The target is a bacterial isopentenyl-diphosphate delta-isomerase, an enzyme that interconverts the five-carbon building blocks of isoprenoids.

Target sequence: MADISSRKVDHIELCAQRDVEYREGALFEDVQLVHDSLPELALDEVDPSTSLVGRRLRAPVLVTGMTGGVPEAATINRAIAVVVEDLGLGMGLGSQRPMWVDPNVAYSYQLRAQAPTALILGNIGVVQARDASLESLRELVDAIGADALCVHLNPAQEMAQPGGDRDFRGCLATIGRLVSDLGVPIVVKETGCGLSPAVVERLSQVGVEAFDVSGAGGTTWVGVEELRGDAHSRPVAAAFREWGIPTAAILLGLRGANHTLIASGGIRSGLDVAKAVALGARLAGLALPVLRAFKSGGREGVHAKLSEIVMALKTAMLLTGSRDLESLSRARLHCGERLQSWARSLSR

The starting design is an 85-residue helical minibinder: GMTIDEALEELEKLIEENKDKPPEELWSKIVFFIMKYAEEMEKEGATREEKMEFFIRAIEVLKKHGVLDSRFFEKIVNLMPVYLD

Backbone model:
């Protein structure tokens, strides 16, 4: 009887703690685009095309969270890559560290056969980059035909891991060295806690021009460590599970600064993409809607979902009178008080 | 179909039968099993809570047997919301 009661309480507590996503959203619900009933455009005049690092995209959409290094990844990643190529979009891979540990998994990251012209972004952590030669980093990029290397900053995630990195000194200098010497464009990103405007400014001072803000609103990589922990190891992961800056708040806090921004973290729809661009993003990254589409309808499902996202974006552009993304970036916004309060804290 | 308890027993048997295999081969079998059972749960109308229970308890089994490394954990975390709605 006591054992059954103890297990029931444990299950109730586990249910309350178990979601792998942030409970608070990215705050895009606090952003509304102001309607234009006289847009003076035909839909076929709306041009959502853009570019990043010399690669043209027909819409400002990246499929992100494309994890390699496990057996089924290659099948899923290749199906997505075919669709991304057909629609003229882009892809962001997850950490390539597994390729260093086990060259036999490199094929799950190698997508150029399926996507000869699409934007492909590689990925490595800043601490791994700090400890690597430039030659080995160039090899990661070359092995997958990437157009740029994302260098991710993840100190909160590392602190939640028992064996995670604990020494983050020298990371800014490392990024400066890569920008100067790697010979490959650099994008600096977060993993879900967000790049604050202050961090973006410090990175720009060492020559970084492109950033993926990677805000709160998607997966909480701090909070998921509760799933691996026991009752003694969970308290830090639990206490910090909601740590991070909402994606929309970061974008609003950076509005008017002249940076190339990718918005990821909690992007769920083409309207969210439109809102991110209106807040100043060049591109928006999303993962979960694509994975759900693949589960329900395979490659054809992914094609339908990404087409829907692009059409929703174009619809928002038309209904704001925005002929192109530059015009959309200047569209009138209504921002709720919670979002504005966040942004004021960030810009000080 | 199988109950969650029965599925977890099959998962433990799968791990024991393949513990001497290369890690990527073992992980392939585990991922396939977890995805297949999650799909069966969904077809049978399992609730979000029942699917969440399965994933959490499967993670506990993998941890107990020492087969849960960080990149495998990352894969499982990314799959969970696909099945949880």
């Amino acid at each position: 009887m006591a054992d059954i009661s103890s297990r029931k309480v444990d299950h109730i507590e586990l249910c309350a703690q178990r979601d792998v996503e942030y409970r608070e959203g990215a705050l895009f619900e606090d952003v509304q685009l102001v309607h234009d009933s006289l847009p003076e455009l035909a839909l076929d005049e709306v041009d959502p095309s853009t570019s990043l690092v010399g690669r043209r995209l027909r819409a400002p959409v990246l499929v992100t969270g494309m994890t390699g290094g496990v057996p089924e990844a290659a099948t899923i990643n290749r199906a997505i890559a075919v669709v991304v190529e057909d629609l003229g979009l882009g892809m962001g891979l997850g950490s390539q560290r597994p390729m260093w540990v086990d060259p036999n998994v490199a094929y799950s990251y190698q997508l150029r056969a399926q996507a000869p012209t699409a934007l492909i972004l590689g990925n490595i952590g800043v601490v791994q980059a700090r400890d690597a030669s430039l030659e080995s980093l160039r090899e990661l990029v070359d092995a997958i035909g990437a157009d740029a290397l994302c260098v991710h900053l993840n100190p909160a995630q590392e602190m939640a891991q028992p064996g995670g990195d604990r020494d983050f000194r020298g990371c800014l200098a490392t990024i400066g060295r890569l920008v100067s010497d790697l010979g490959v464009p650099i994008v600096v990103k977060e993993t879900g806690c967000g790049l604050s405007p202050a961090v973006v400014e410090r990175l720009s001072q060492v020559g970084v021009e492109a950033f993926d803000v990677s805000g709160a609103g998607g997966t909480t990589w701090v909070g998921v460590e509760e799933l691996r922990g026991d009752a003694h190891s969970r308290p830090v992961a639990a206490a910090f599970r909601e740590w991070g800056i909402p994606t929309a708040a970061i974008l609003l806090g950076l509005r008017g600064a002249n940076h190339t921004l990718i918005a990821s973290g909690g992007i769920r729809s083409g309207l969210d993409v439109a809102k991110a661009v209106a807040l100043g993003a060049r591109l928006a990254g999303l993962a979960l809607p694509v994975l759900r589409a693949f589960k329900s309808g395979g490659r054809e499902g992914v094609h339908a979902k990404l087409s829907e996202i692009v059409m929703a974006l174009k619809t928002a552009m038309l209904l704001t009178g925005s002929r192109d993304l530059e015009s959309l970036s200047r569209a009138r916004l209504h921002c709720g008080e919670r979002l504005q309060s966040w942004a004021r804290s960030l810009s000080r | 179909g199988m109950t969650i308890d029965e599925a977890l027993e099959e998962l433990e048997k799968l791990i024991e039968e393949n513990k001497d295999k290369p890690p990527e081969e073992l992980w392939s079998k585990i991922v396939f099993f977890i995805m297949k059972y999650a799909e069966e749960m969904e077809k049978e109308g399992a609730t979000r809570e029942e699917k969440m229970e399965f994933f959490i308890r499967a993670i506990e089994v993998l941890k107990k047997h020492g087969v849960l490394d960080s990149r495998f954990f990352e894969k499982i975390v990314n799959l969970m919301p696909v099945y949880l709605d």

The site spans several helices and loops of the target, including the stretches around R18, V70, P98, W221 to R228, and L288 to K295. The binder meets it mainly through helix 4, with further contacts from helices 2 and 3. All structures and binding outcomes here are computed predictions, and none comes from an experiment. Each candidate is compared with the baseline, the best design so far.

Binder L68, in the loop before helix 4, rests against target R228. What does L68I do?

Prediction: The change is deleterious, and the starting design remains the baseline. The candidate cannot be placed reliably on the target, so there are no new contacts to interpret. Isoleucine branches closer to the backbone than leucine, which may not suit this loop.

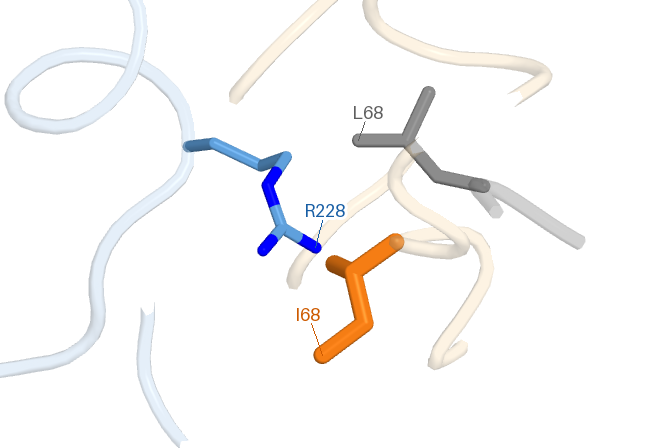
L68I beside target R228, with the old side chain in gray, the new one in orange and the target in blue. Dashes in these pictures mark polar contacts in a single prediction; the text counts only contacts that most of the models share.

On helix 4, binder R71 lies against target P98. How does R71K, which keeps the positive charge, fare?

Prediction: Lysine is predicted to be strongly deleterious, so R71 stays. No dependable model of the complex emerges, leaving the cause open. Positive charge alone evidently does not reproduce what arginine provides here.

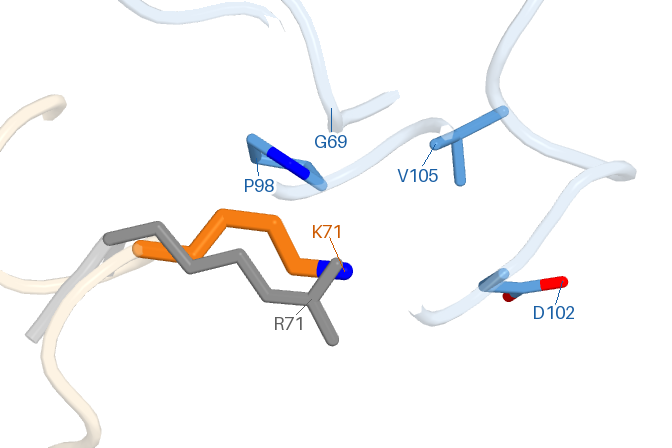
R71K with target G69, P98, D102 and V105.

Binder K75, also on helix 4, touches target V70. What follows from K75F?

Prediction: This change is strongly beneficial and enters the baseline. F75 keeps the contact with target V70 and also reaches M66, E72, A73 and I76. That largely nonpolar patch probably suits an aromatic ring better than a charged amine. Elsewhere, binder E24 meets target P71, binder R71 meets target G69, and the hydrogen bond to target T67 passes from binder N78 to E74.

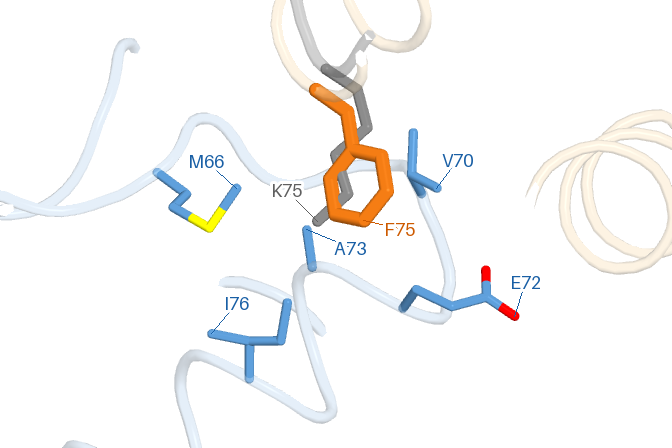
K75F among target M66, V70, E72, A73 and I76.

The ring of binder F73, on helix 4, sits against target V224, L227 and R228. What is the effect of F73I?

Prediction: A strongly deleterious effect is expected, and F73 is retained. Isoleucine only grazes target V224 and R228. Binder K63 and S70 lose their hydrogen bonds to target R228, and binder N78 leaves target W221. A shorter side chain that branches near the backbone seems to fit this surface poorly, unsettling its neighbours too.

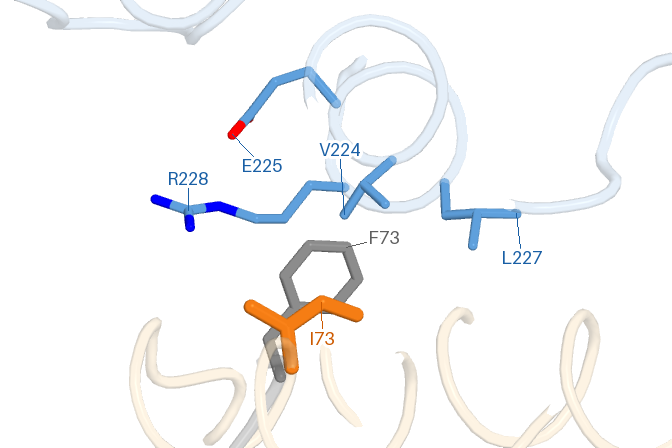
F73I facing target V224, E225, L227 and R228.

Binder F32, on helix 2, has no lasting contact with the target. Does F32K make a difference?

Prediction: The change is neutral and is not adopted. K32 just brushes target E72, apparently too lightly for the opposite charges to matter much.

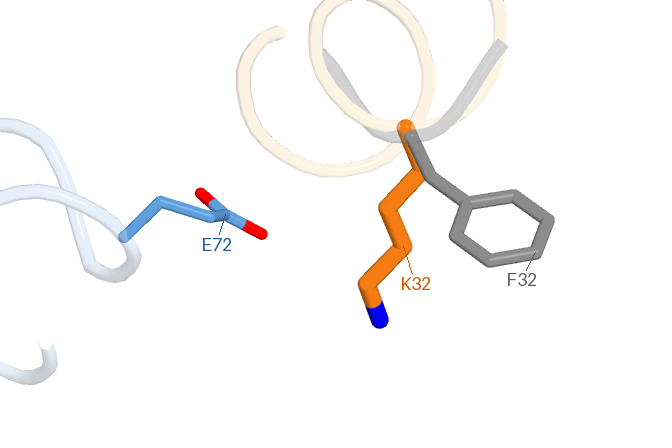
F32K near target E72.

Late in helix 4, binder P81 touches target V20, E21 and L288, and makes a backbone hydrogen bond to target R292. How does P81L compare?

Prediction: Leucine is predicted to be beneficial, and this candidate becomes the baseline. L81 preserves those contacts and adds target T219. It may fill the space more fully, and it generally suits a helix better than proline. Other contacts shift in both directions: for example, binder R48 gains a salt bridge to target E21, while binder M80 leaves target L227.

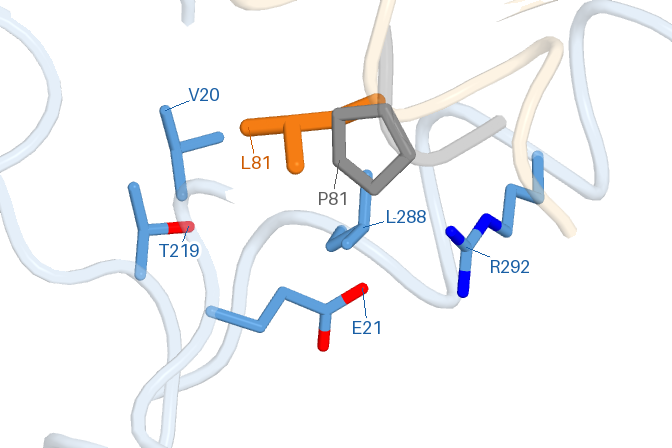
P81L with target V20, E21, T219, L288 and R292.

Binder L81 now lies among target V20, E21, T219 and L288. What happens with L81D?

Prediction: The result is deleterious, so L81 stays. Aspartate forms a hydrogen bond to target T219 and a salt bridge to R292, but it also sits near the like charge of target E21, which loses its salt bridge to binder R48. Binder F75 and N78 both leave target M66. Repulsion and the cost of removing water from a charge probably outweigh the new polar bonds.

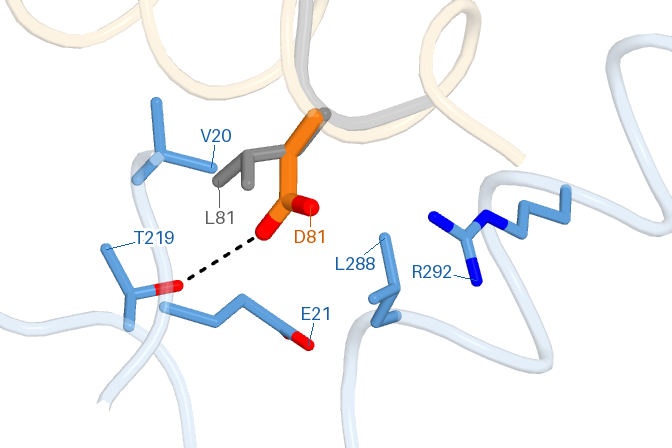
L81D with target V20, E21, T219, L288 and R292.

Binder F32 has no steady partner, binder R71 touches target G69 and P98, and binder N78, on helix 4, touches target M66 and L291. What do F32K, R71D and N78I do together?

Prediction: The combination is beneficial, and all three changes join the baseline. K32 settles against target E72, D71 forms a salt bridge with target R97 while still touching P98, and I78 lies against target M66 and W221. Binder E24 also gains a hydrogen bond to target Y107. Charge pairing at 71 and nonpolar packing at 78 are both plausible reasons, but neither is tested alone. F32K by itself is neutral on an earlier baseline, which does not settle its role here.

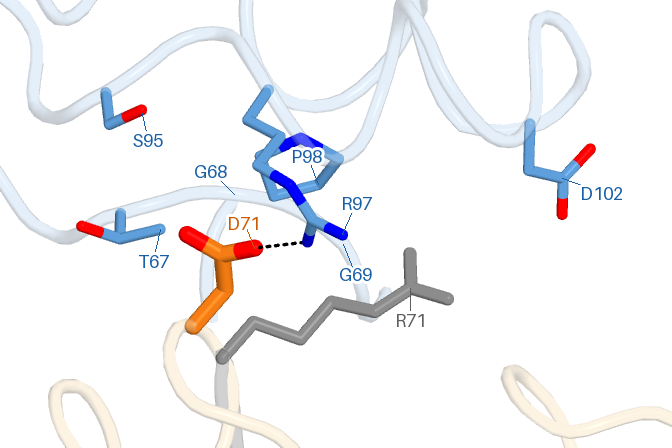
R71D with target T67, G68, G69, S95, R97, P98 and D102.

Binder R57, on helix 3, makes only glancing contact with target H11. What comes of R57K?

Prediction: This swap is neutral, leaving the baseline as it is. Lysine has no consistent contact with the target, and the one it gives up is probably worth little.

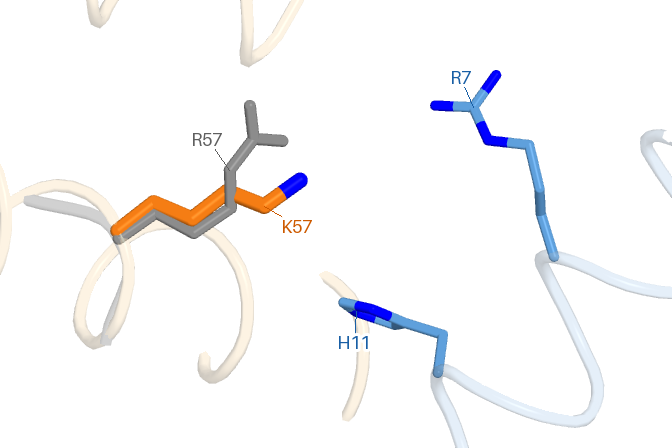
R57K near target R7 and H11.

Earlier in helix 3, binder E49 skims target C15. How does the design respond to E49A?

Prediction: Alanine is predicted to be neutral and is not carried forward. It makes no steady contact with the target, which suggests that the interface depends on neither the length nor the charge of this glutamate.

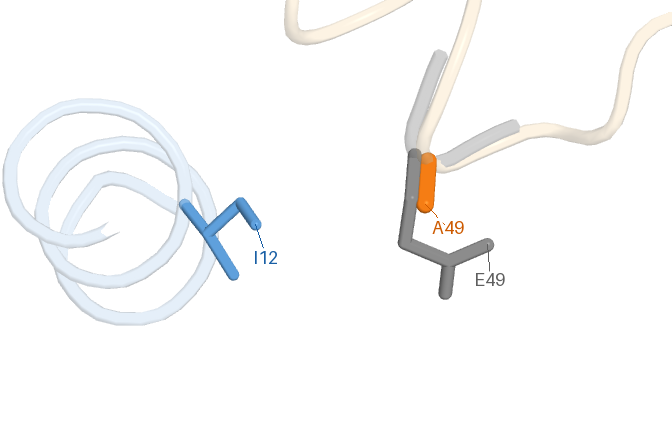
E49A near target I12.

Binder D5 sits on helix 1 without a regular partner on the target. What does reversing its charge with D5K do?

Prediction: The reversal is neutral, and D5 remains. Lysine finds no partner either, so the position probably lies outside the working interface.

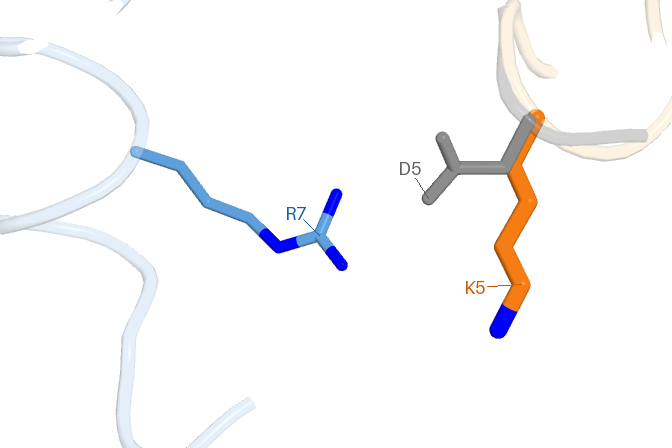
D5K with target R7.

At the start of helix 4, binder S70 forms a hydrogen bond with target R228. What is expected of S70D?

Prediction: The effect is neutral, so the baseline keeps serine. D70 makes a salt bridge to the same arginine. One polar interaction replaces another, and the added attraction may be offset by the cost of drawing a charge out of water.

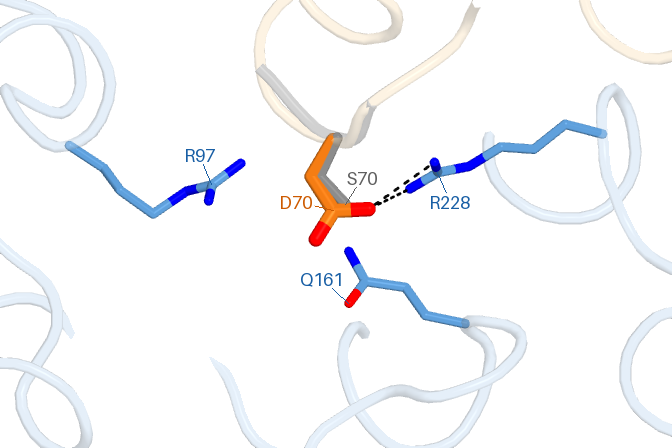
S70D with target R97, Q161 and R228.

In the current baseline, binder F73 covers target V224, E225, L227 and R228. How does F73L fare?

Prediction: Leucine is predicted to be neutral, and F73 is kept. L73 gives up target E225 and L227 but remains well seated against V224 and R228, which isoleucine only grazes. An aromatic ring therefore seems unnecessary if the side chain can still pack against those residues. Leucine's more distant branch point may allow this, although the two replacements are tested on different baselines.

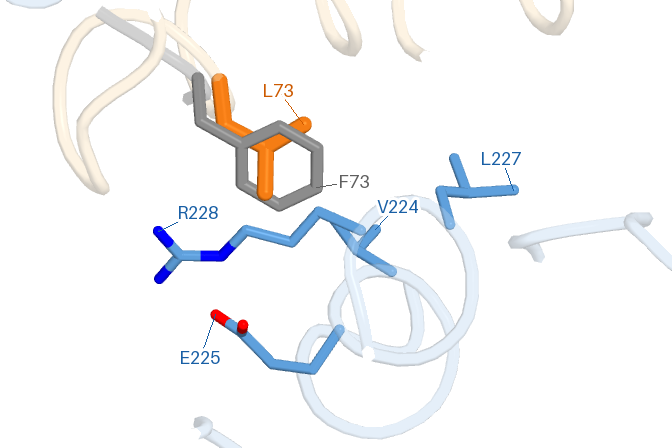
F73L facing target V224, E225, L227 and R228.

Binder D5 has no stable contact, binder K32 touches target E72, and binder F75 rests on target M66, V70 and A73. What is the joint effect of D5K, K32E and F75D?

Prediction: Together they are deleterious, and none is adopted. K5 still has no partner, while E32 brings a negative charge close to target E72. D75 keeps target M66 and forms hydrogen bonds to T67 and the backbone of G68, but gives up V70 and A73. Binder E74 loses its own hydrogen bond to target T67. Since D5K alone is neutral, the likely causes are repulsion at 32, lost nonpolar packing at 75, or both.

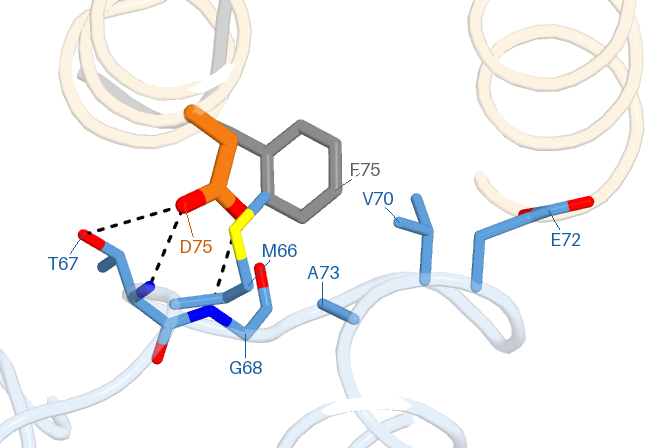
F75D among target M66, T67, G68, V70, E72 and A73.

Binder E49 still has just its faint contact with target C15. What does a bulky ring do here, in E49Y?

Prediction: Tyrosine is neutral, and the baseline is unchanged. Y49 lies against target C15 and A16, yet the added contact brings no clear predicted advantage. With alanine also neutral, this looks like a tolerant position at the rim of the interface.

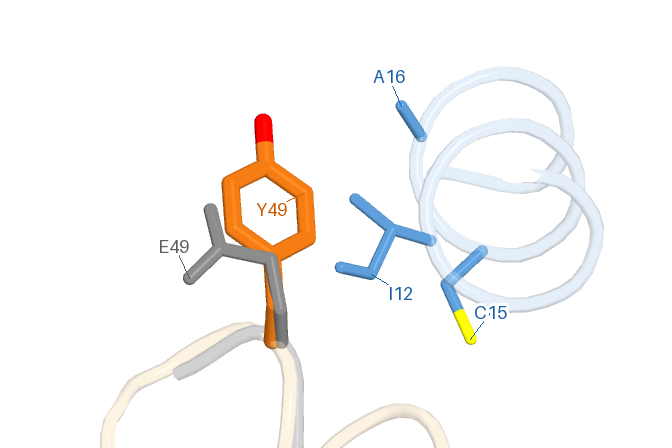
E49Y beside target I12, C15 and A16.

Near the end of helix 4, binder Y83 leans on target K295. What results from Y83K?

Prediction: The change is predicted to be deleterious, so Y83 stays. K83 still touches target K295, and the local contacts alone do not explain the result. A ring may be a better neighbour for that lysine than another positive side chain. Farther away, binder R57 approaches the like charge of target K8, binder M52 leaves target D19, and binder I59 meets target R228.

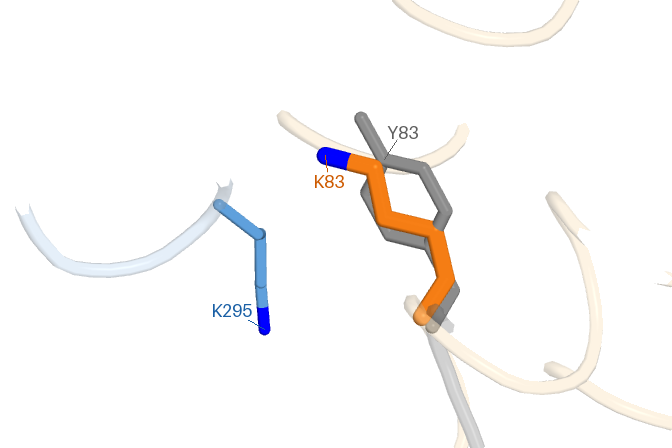
Y83K beside target K295.

Next along the helix, binder L84 only just reaches target R292. How does L84I compare?

Prediction: The outcome is neutral, and leucine is retained. I84 has no persistent contact with the target, so the difference in shape probably matters little at this position.

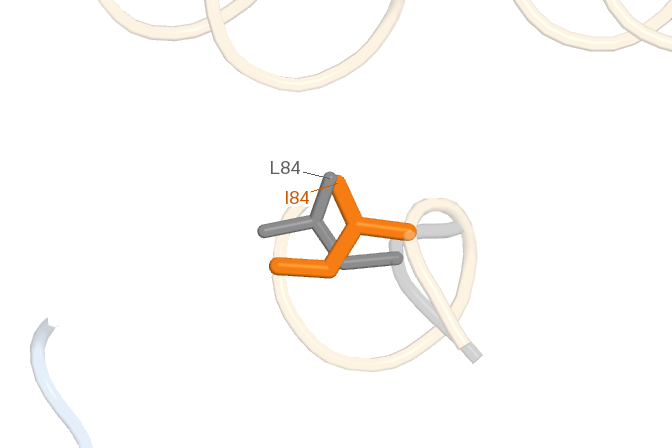
L84I, with no target residue close enough to be drawn.

The best design overall carries F32K, R71D, K75F, N78I and P81L, a set predicted to be strongly beneficial relative to the start, and its interface is modelled with confidence.

Final sequence: GMTIDEALEELEKLIEENKDKPPEELWSKIVKFIMKYAEEMEKEGATREEKMEFFIRAIEVLKKHGVLDSDFFEFIVILMLVYLD

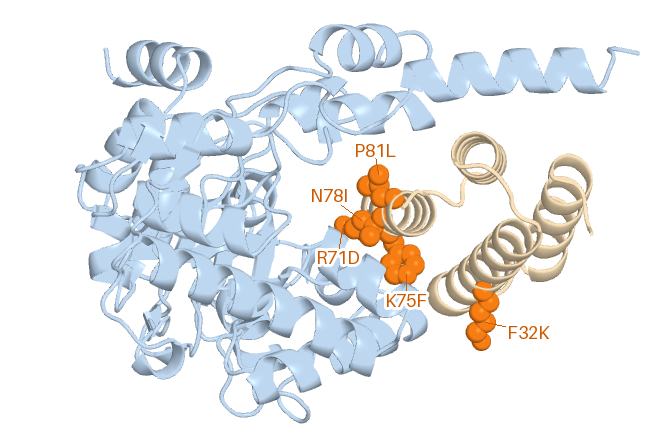
The final complex, with the target in pale blue, the binder in pale orange and the side chains that differ from the start as orange spheres.

Against this target, the predictions favor a binder whose helix 4 presents well-fitting nonpolar side chains. The clearest cases are phenylalanine at 75, against target M66, V70 and A73, and leucine at 81, against target V20, T219 and L288. Binder position 73 calls for a side chain that packs against target V224 and R228, as phenylalanine and leucine do. At binder position 83, tyrosine is preferred to lysine beside target K295.

Isoleucine at binder position 78, aspartate at 71 and lysine at 32 are favored as a group, facing target W221, R97 and E72 respectively. Either serine or aspartate at binder position 70 supplies a polar partner for target R228. Binder positions 5, 49, 57 and 84 tolerate the changes tried, without gaining from them.

The predictions argue against isoleucine at binder positions 68 and 73, lysine at 71 and 75, and aspartate at 81. They also disfavor acidic residues at 32 and 75, at least in combination. Where this target offers a largely nonpolar surface, they favor covering it with a matching shape over introducing a charge, even one that forms new hydrogen bonds or a salt bridge.